Engineer: The target is a TrmB N-terminal domain-containing transcription regulator from Archaeoglobaceae, possibly just one domain: MNCETILECFYGINDSDAQIYRLLIKRNLKIEEISQILGRGENSVYKSLQKLLIAGLVVREKKVLPGGGYYYTYRSVSPGKLAEEMRRIMKEWCEKVAFTINEFEEKFGGD

The starting antibody Fv is: VH: QVQLVQSGAEVKKPGSSVKVSCKASGGSFYDQKISWVRQAPGQGLEWMGGIFLLVDATNYAQKFQGRVTITADESSAYMELSSLRSEDTAVYYCATQDLIPGVLTTLYWGQGTLVTVSS VL: DIQMTQSPSTLSASVGDRVTITCRASQNINNHLAWYQQKPGKAPNLLIYKASTLHTGVPSRFSGSGSGTEFTLTISSLQPDDLATYYCQQSNNGSTFGQGTKVEVK

Predicted complex (target, then binder):
């Protein structure tokens, strides 16, 4: 397995996407702020945020401006909630694999 | 605000290495961007590299790639420059940037560390 | 690495003059540009960040403008305390300083 972190392995995001996730754990930031903090172009940040939103790793909130118009702020889903989800999925997969192993043994070893 | 205290001045021979330290007072480096900047006598500021523990990122200026190593923990940061030459004589600064909304780009500089490289 | 070019290298002006320093980036850096003031023997002090935002405690005679590749620091009325070397810094990708502008009194 070539992925560096559990987030990269489990959710199929790359290292630069994961950096945005970590930044947003305790912060609500808009794209311009994320861009400046990480030294990345706004288009690159936007693409990473779209991947993170689709994966369910971040959420966004619309902020309405006094003169009309709006912008979004982004915040990560808590690491605790993600760990819960990952443990649940792993348990389900382990149970399915164990069942498949038992079927293999019954077919070829137990008979 | 984090106060930065750097290690003392050093005199080094060409070909050796130097390791300058920077300690945080009253805070943590974990969610701060830490930069190392040097200034040779009578010259301008030169960014050497930086580390950002929160996102597990370390970056080096191309000029120093292969000679500089920047490390840190929550309370201390270190810059090690190897294969020293006389041109490396400079004051070396650490600087941090808080990520608090509203002050995101404010830099706080250490007092500087003079490193003299002479034979 | 992004190159930052400041002009002029040295600037001579009288107290009360309007002073303008220009910084050009080799590629688009949006507004990720800061200005610093440095006096001899001291660490640099932040003046302007995000191209145009005045840092707390900086006199209002300082202002910044620009975006993309062209940026300007302006001192509306030069004071004796403003005699220093000024640097721009980009933080869009890694970091790079301009070579500095020394401001002197005529």
């Amino acid at each position: 397995m070539n992925c560096e972190t559990i987030l990269e392995c489990f959710y199929g995001i790359n290292d630069s996407d994961a950096q945005i996730y970590r930044l947003l754990i305790k912060r609500n930031l808009k794209i311009e702020e994320i861009s400046q903090i990480l030294g990345r172009g706004e288009n690159s940040v936007y693409k990473s945020l779209q991947k993170l939103l689709i994966a369910g790793l971040v959420v966004r909130e619309k902020k309405v401006l006094p003169g009309g118009g709006y912008y979004y702020t982004y915040r990560s889903v808590s690491p605790g909630k993600l760990a819960e989800e990952m443990r649940r999925i792993m348990k389900e997969w382990c149970e399915k694999v164990a069942f498949t192993i038992n079927e293999f043994e019954e077919k070829f070893g137990g008979d | 605000q984090v106060q930065l205290v750097q290690s003392g001045a050093e005199v080094k021979k060409p070909g050796s290495s130097v390791k300058v330290s920077c300690k945080a007072s009253g805070g943590s480096f974990y969610d701060q961007k830490i930069s190392w900047v040097r200034q040779a006598p009578g010259q301008g500021l030169e960014w050497m590299g930086g580390i950002f523990l929160l996102v597990d990122a370390t970056n080096y200026a191309q000029k120093f790639q292969g000679r500089v190593t920047i490390t840190a923990d929550e309370s201390s940061a270190y810059m090690e420059l190897s294969s020293l030459r006389s041109e490396d004589t400079a004051v070396y600064y650490c600087a941090t940037q808080d990520l608090i909304p509203g002050v995101l780009t404010t830099l706080y500089w250490g007092q500087g560390t003079l490193v003299t490289v002479s034979s | 690495d992004i190159q930052m070019t400041q002009s002029p290298s040295t600037l001579s002006a009288s107290v009360g003059d309007r002073v303008t320093i220009t910084c050009r980036a080799s590629q688009n850096i949006n507004n990720h540009l800061a200005w610093y003031q440095q006096k001899p023997g001291k660490a640099p002090n932040l003046l302007i960040y995000k191209a145009s935002t005045l840092h707390t405690g900086v006199p209002s005679r300082f202002s910044g403008s620009g975006s993309g590749t062209e940026f300007t620091l302006t001192i509306s009325s030069l004071q004796p305390d403003d005699l220093a070397t000024y640097y721009c810094q980009q933080s869009n990708n890694g970091s790079t300083f301009g070579q500095g502008t020394k401001v002197e009194v005529k």

Where do they meet?

Analyst: At a mostly helical site including Gln19, Arg22, Leu23, Gln36, Ile37 and Leu38, with Lys26 and Arg27 on a loop. Target residues have no prefix, while H: and L: mark the heavy and light chains, each numbered sequentially. All structures and outcomes here are computed, not measured.

Engineer: How would you classify H:Leu104→Tyr + L:His32→Phe + L:Ser91→Arg? H:Leu104 rests on Ile37 and L:His32 on Gln36, which L:Ser91 grazes.

Analyst: Affinity-reducing, by prediction. No reliable pose emerges. Perhaps the larger side chains crowd this helix.

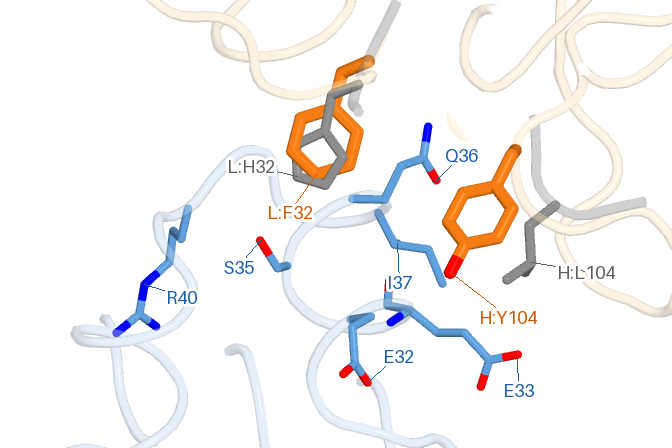
H:Leu104→Tyr + L:His32→Phe near Gln36 and Ile37, with old side chains gray, new ones orange and target residues blue. Each close-up shows one of several predicted models, with close polar atoms joined by dashes; the text follows the consensus of the predictions, so the two can differ.

Engineer: I need a binder at least as good as the template, our best design so far. Does H:Asp31→Lys + H:Leu99→Ile + L:Asn92→Pro qualify? H:Asp31 pairs with Arg27, H:Leu99 touches Ile37, and L:Asn92 has no lasting contact.

Analyst: No, it is predicted to fall short, and its placement is uncertain. Lysine may repel Arg27, though that edit isn't isolated.

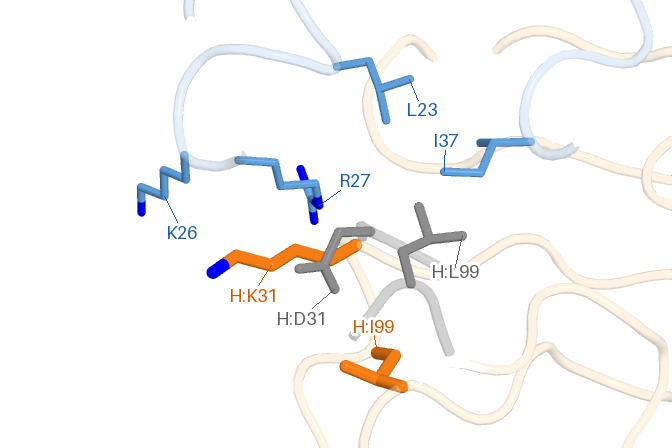
H:Leu99→Ile + H:Asp31→Lys overlaid on the template's pose, near Ile37 and Arg27.

Engineer: Is H:Val55→Asn + H:Ala57→Val + H:Leu104→Arg a weaker or stronger partner? H:Val55 lies against Gln19 and Leu38, its backbone hydrogen-bonded to Arg22. H:Ala57 brushes Gln19, and H:Leu104 meets Ile37.

Analyst: Weaker, the prediction suggests, with no dependable pose. Polar replacements may cost nonpolar packing.

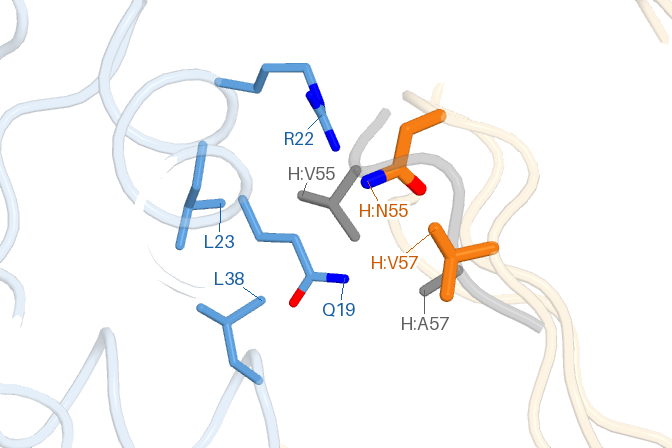
H:Val55→Asn + H:Ala57→Val overlaid on the template's pose, near Gln19 and Leu38.

Engineer: What happens to binding with H:Val55→Ala + H:Leu99→Ser + L:Lys50→Arg? The valine touches Gln19, Arg22 and Leu38, the leucine Ile37, and the lysine nothing consistently.

Analyst: Predicted binding goes down, and no clear pose forms. Serine may be too small and polar to cover Ile37.

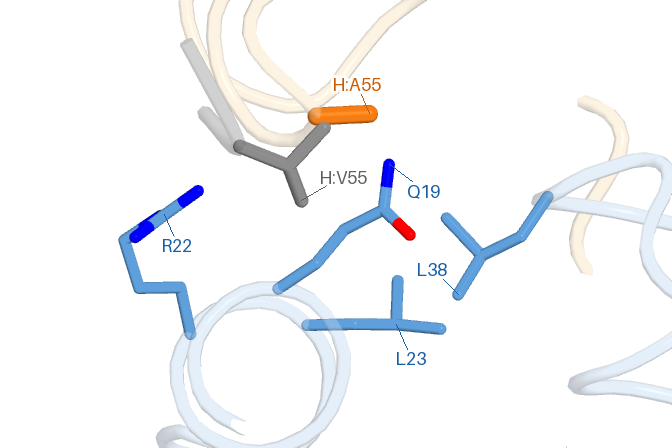
H:Val55→Ala near Gln19, Arg22 and Leu38.

Engineer: What does H:Val55→Leu + H:Leu99→Tyr + L:His32→Lys do? It replaces the same valine and leucine, plus the histidine on Gln36.

Analyst: It weakens modelled binding. Without a trustworthy pose, contacts can't explain why.

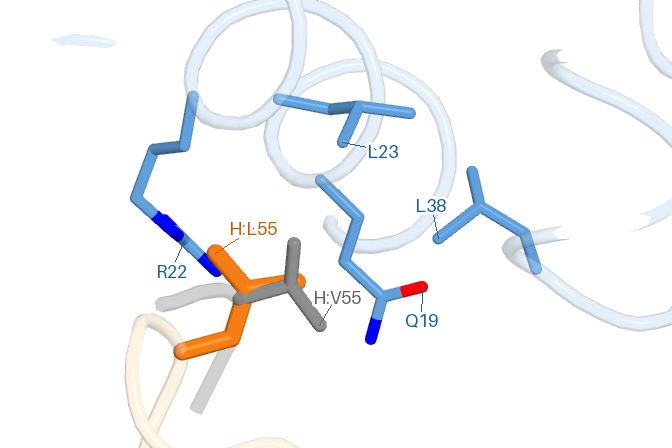
H:Val55→Leu overlaid on the template's pose, near Gln19 and Leu38.

Engineer: Classify H:Val55→Tyr + H:Leu104→Arg + L:His32→Asn, whose original partners include Leu38, Ile37 and Gln36, respectively.

Analyst: Computed as affinity-reducing, with the pose unresolved. Disturbing these packing positions together may be too much.

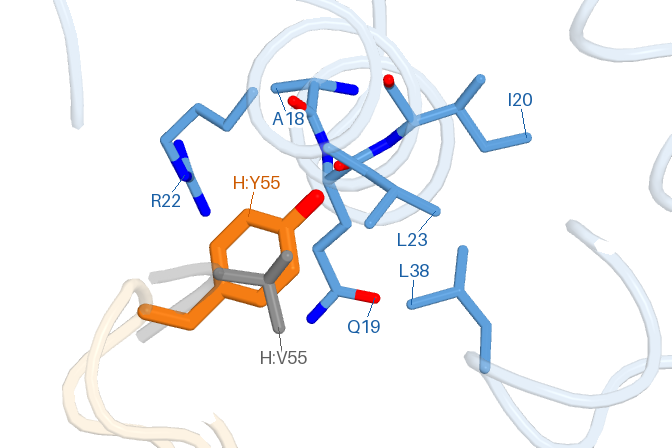
H:Val55→Tyr overlaid on the template's pose, near Gln19, Leu23 and Leu38.

Engineer: Does H:Leu54→Glu at least match the template? This CDR-H2 leucine hydrogen-bonds to Arg22 through its backbone.

Analyst: Yes, it is predicted to surpass it, and becomes the template. The glutamate forms a salt bridge with Arg27, which H:Asp31 gives up, while H:Val55 trades packing against Leu38 for Arg22. An acid probably suits this basic patch better than leucine.

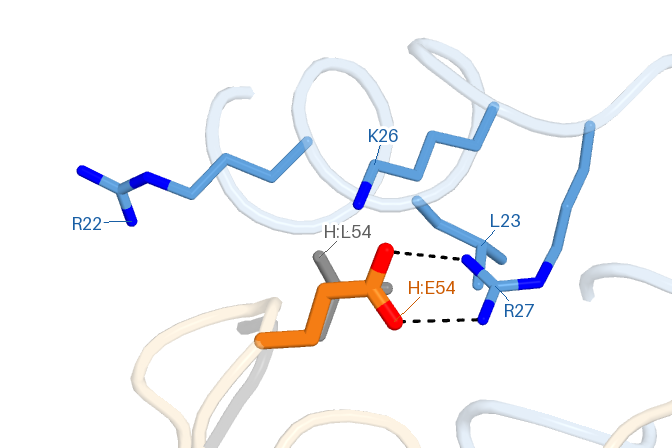
H:Leu54→Glu near Arg22, Lys26 and Arg27.

Engineer: Is H:Glu54→Leu + L:Thr53→Ile + L:Ser91→Leu weaker or stronger? H:Glu54 pairs with Arg27, L:Thr53 has no regular partner, and L:Ser91 skims Ser35, Gln36 and Gly39.

Analyst: Weaker, as modelled. H:Leu54 regains its backbone bond to Arg22, H:Asp31 recovers Arg27, and the L:Leu91 backbone bonds to Gln36. These apparently don't make up for the glutamate, although the light-chain edits may contribute to the loss.

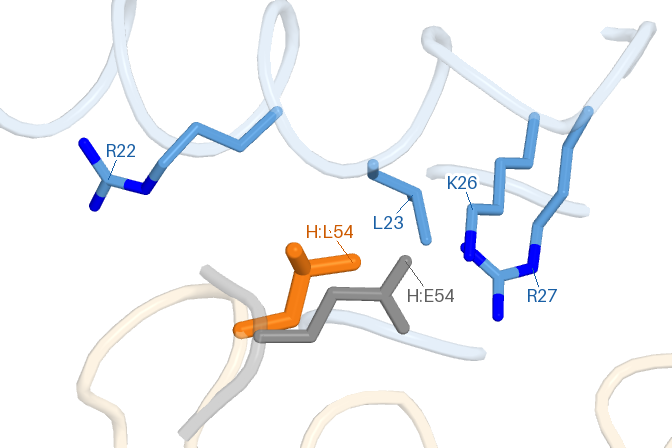
H:Glu54→Leu near Arg22 and Arg27.

Engineer: What happens with L:His32→Tyr? This CDR-L1 histidine now leans on Ser35 and Gln36.

Analyst: Expected binding stays put, and so does the template. Tyrosine keeps only Gln36. H:Pro101 gains Glu33, but other contacts go, including H:Leu99 with Ile37, so the changes may cancel.

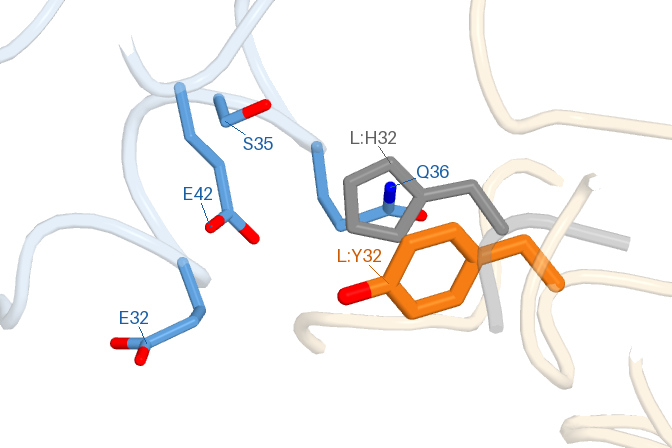
L:His32→Tyr near Ser35 and Gln36.

Engineer: What does H:Phe52→Leu + H:Leu53→Arg + H:Ala57→Asn do? In this template, H:Phe52 covers Leu23 and Leu38, H:Leu53 has no stable contact, and H:Ala57 touches Gln19.

Analyst: It greatly strengthens predicted binding, and this mutant becomes the template. The pose shifts. H:Asn57 hydrogen-bonds to Gln19 and the Leu38 backbone, and nestles against Leu38. H:Asn59 also bonds to that backbone, the H:Asp56 backbone bonds to Gln19, and H:Leu99 reaches Glu33. H:Leu52 only grazes Leu23 and Ile37, and H:Arg53 has no partner. An amide can both donate and accept hydrogen bonds, so the new network is a plausible cause, but no edit is isolated.

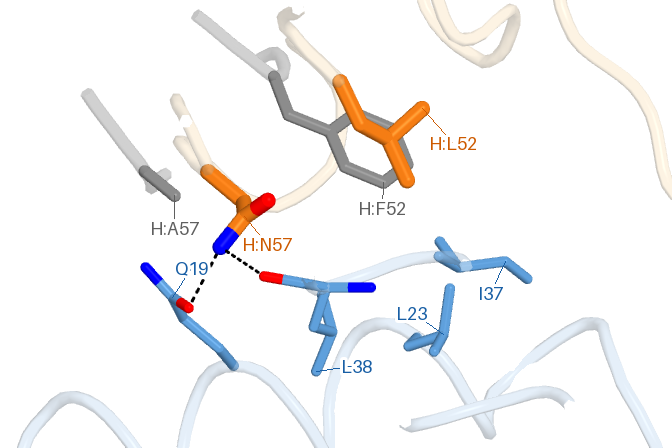
H:Ala57→Asn + H:Phe52→Leu near Gln19, Leu23 and Leu38.

Engineer: Classify H:Glu54→Asp + H:Val55→Ile + H:Asp56→Glu. H:Glu54 now bridges Lys26 and Arg27. H:Val55 sits against Arg22 and Leu23 with a backbone bond to Arg22, and H:Asp56 has one to Gln19.

Analyst: Strongly affinity-reducing, by prediction. H:Asp54 keeps only Arg27, H:Ile55 packs but loses its hydrogen bond, and H:Glu56 disengages. H:Asn57 and H:Asn59 both release the Leu38 backbone. Even conservative edits seem able to upset this loop's geometry.

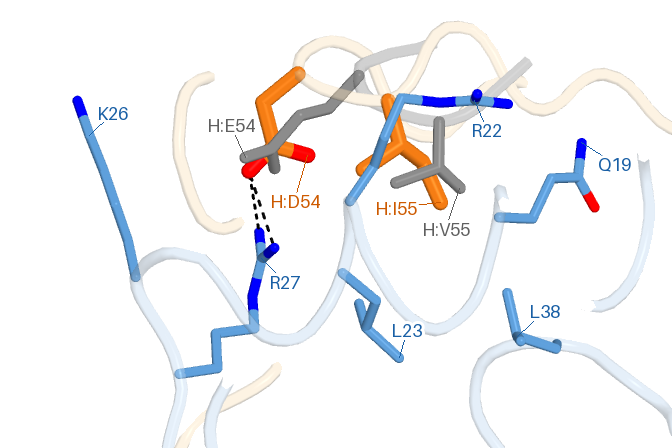
H:Val55→Ile + H:Glu54→Asp near Arg22, Leu23, Lys26 and Arg27.

Engineer: Does H:Gly102→His clear the template's bar? This CDR-H3 glycine's backbone bonds to Gln36.

Analyst: No, its computed binding falls short. Histidine settles against Glu33, which H:Leu99 loses. The backbone bonds from H:102 and H:Leu104 to Gln36 disappear, though L:His32 and L:Ser91 gain bonds there. Glycine may allow a loop shape that histidine disfavors.

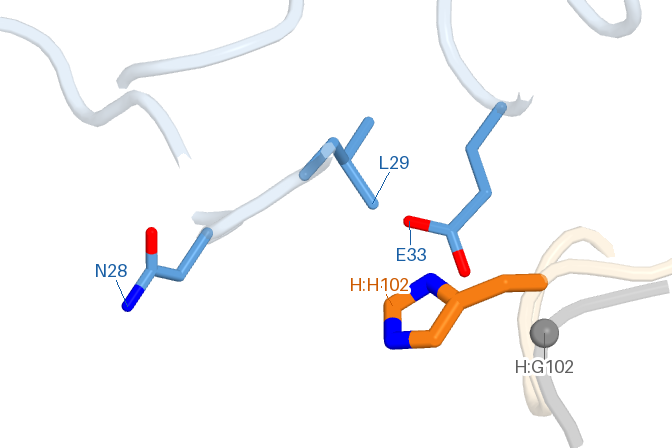
H:Gly102→His near Leu29 and Glu33, with the template overlaid on the mutant's pose.

Engineer: Is H:Val55→Leu + H:Leu99→Lys + H:Gly102→Ala weaker or stronger? The valine contacts Arg22 and Leu23, the leucine Glu33 and Ile37, and the glycine Gln36.

Analyst: Far weaker, the prediction suggests, with no credible pose. A charge beside Ile37 or a less flexible CDR-H3 could contribute.

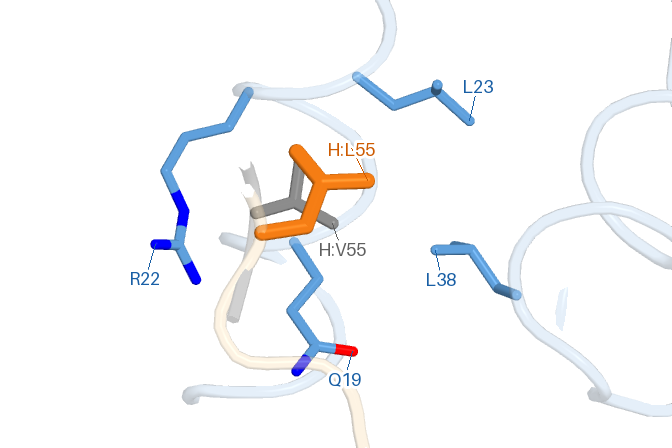
H:Val55→Leu near Arg22 and Leu23.

Engineer: What happens with H:Gln32→Leu, at a CDR-H1 position without a persistent contact?

Analyst: Modelled binding stays about level. Leucine doesn't engage the target either, which probably explains it. The template stands.

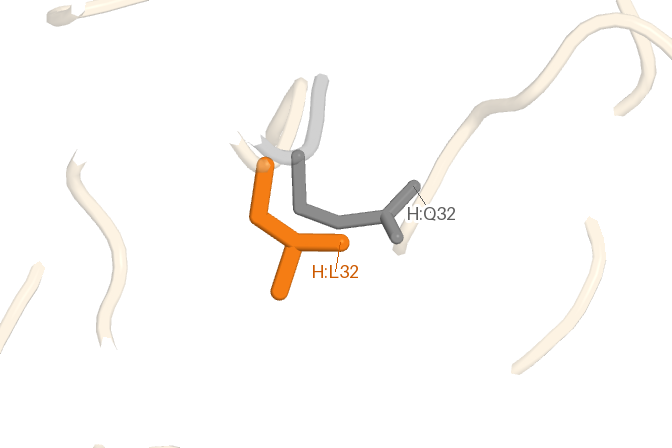
H:Gln32→Leu, with no target residue close enough to draw.

Engineer: What does H:Lys33→Arg + H:Asn57→Gly + H:Asn59→Arg do? H:Lys33 bonds to the Ile37 backbone, both asparagines to the Leu38 backbone, and H:Asn57 also to Gln19.

Analyst: It sharply weakens predicted binding and leaves the pose undetermined. Glycine lacks the amide, and the arginines may fit poorly against the helix end.

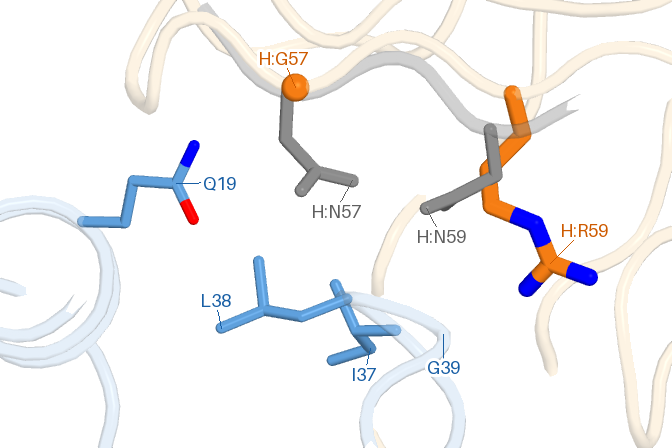
H:Asn59→Arg + H:Asn57→Gly near Gln19, Ile37 and Leu38.

Engineer: Classify H:Val55→Ala + H:Pro101→Asp + L:His55→Tyr. Only the valine has regular partners, Arg22 and Leu23.

Analyst: Affinity-enhancing, as computed, so it becomes the template. H:Ala55 keeps only Leu23, and the other new residues make no lasting contact. H:Asn57 adds packing against Gln19, but the Lys26 salt bridges and the H:Asn59 bond vanish, and H:Asp56 approaches the like-charged Asp15. These contacts don't explain the gain.

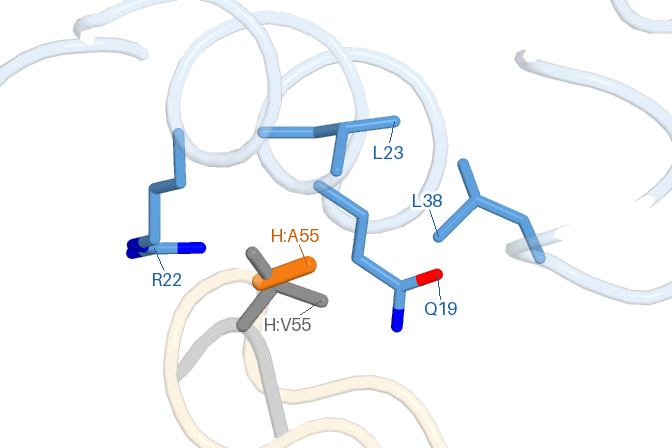
H:Val55→Ala near Gln19, Arg22 and Leu23.

Engineer: Does H:Leu99→Thr + H:Gly102→Ala + H:Leu104→Arg measure up to that template? H:Leu99 touches Glu33 and Ile37. The other two make backbone bonds to Gln36, against which H:Leu104 also rests.

Analyst: No, it is predicted to fall far short, with no settled pose. Together the edits probably disrupt the fit of CDR-H3 along this helix.

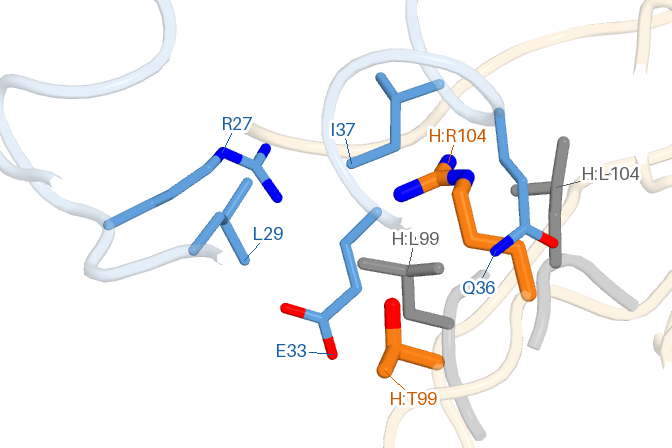
H:Leu99→Thr + H:Leu104→Arg overlaid on the template's pose, near Glu33, Gln36 and Ile37.

Engineer: Which design is best overall?

Analyst: The one carrying H:Phe52→Leu + H:Leu53→Arg + H:Leu54→Glu + H:Val55→Ala + H:Ala57→Asn + H:Pro101→Asp + L:His55→Tyr. It is predicted to bind far better than the start, with a confidently modelled interface: VH: QVQLVQSGAEVKKPGSSVKVSCKASGGSFYDQKISWVRQAPGQGLEWMGGILREADNTNYAQKFQGRVTITADESSAYMELSSLRSEDTAVYYCATQDLIDGVLTTLYWGQGTLVTVSS VL: DIQMTQSPSTLSASVGDRVTITCRASQNINNHLAWYQQKPGKAPNLLIYKASTLYTGVPSRFSGSGSGTEFTLTISSLQPDDLATYYCQQSNNGSTFGQGTKVEVK

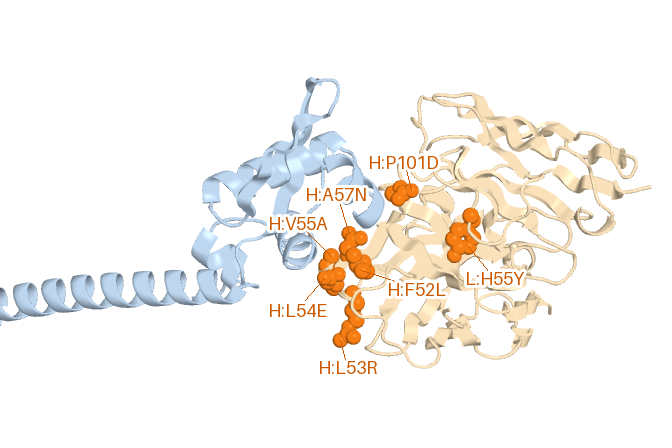
The whole final complex, with the target pale blue, the binder pale orange and side chains that differ from the start as orange spheres.

Engineer: What does this target want from a binder?

Analyst: In CDR-H2, the predictions favor glutamate at H:54 facing Arg27, the only gain traced to a single edit. They also favor designs with asparagine at H:57, linking Gln19 to the Leu38 backbone, and a small nonpolar residue at H:55 against Leu23. Alanine there appears in both a losing and a winning mutant, so its own effect is unclear.

Along Glu33 to Ile37, they favor keeping H:Lys33 for its bond to the target backbone, leucines at H:99 and H:104 for packing, and glycine at H:102. L:His32 and L:Ser91 complete the contacts around Gln36, with tyrosine tolerated at L:32.

They argue against bulk at H:102 and, though only from combined edits, against enlarging H:55, replacing those CDR-H3 leucines, or disturbing the hydrogen bonds to the Ile37 and Leu38 backbone.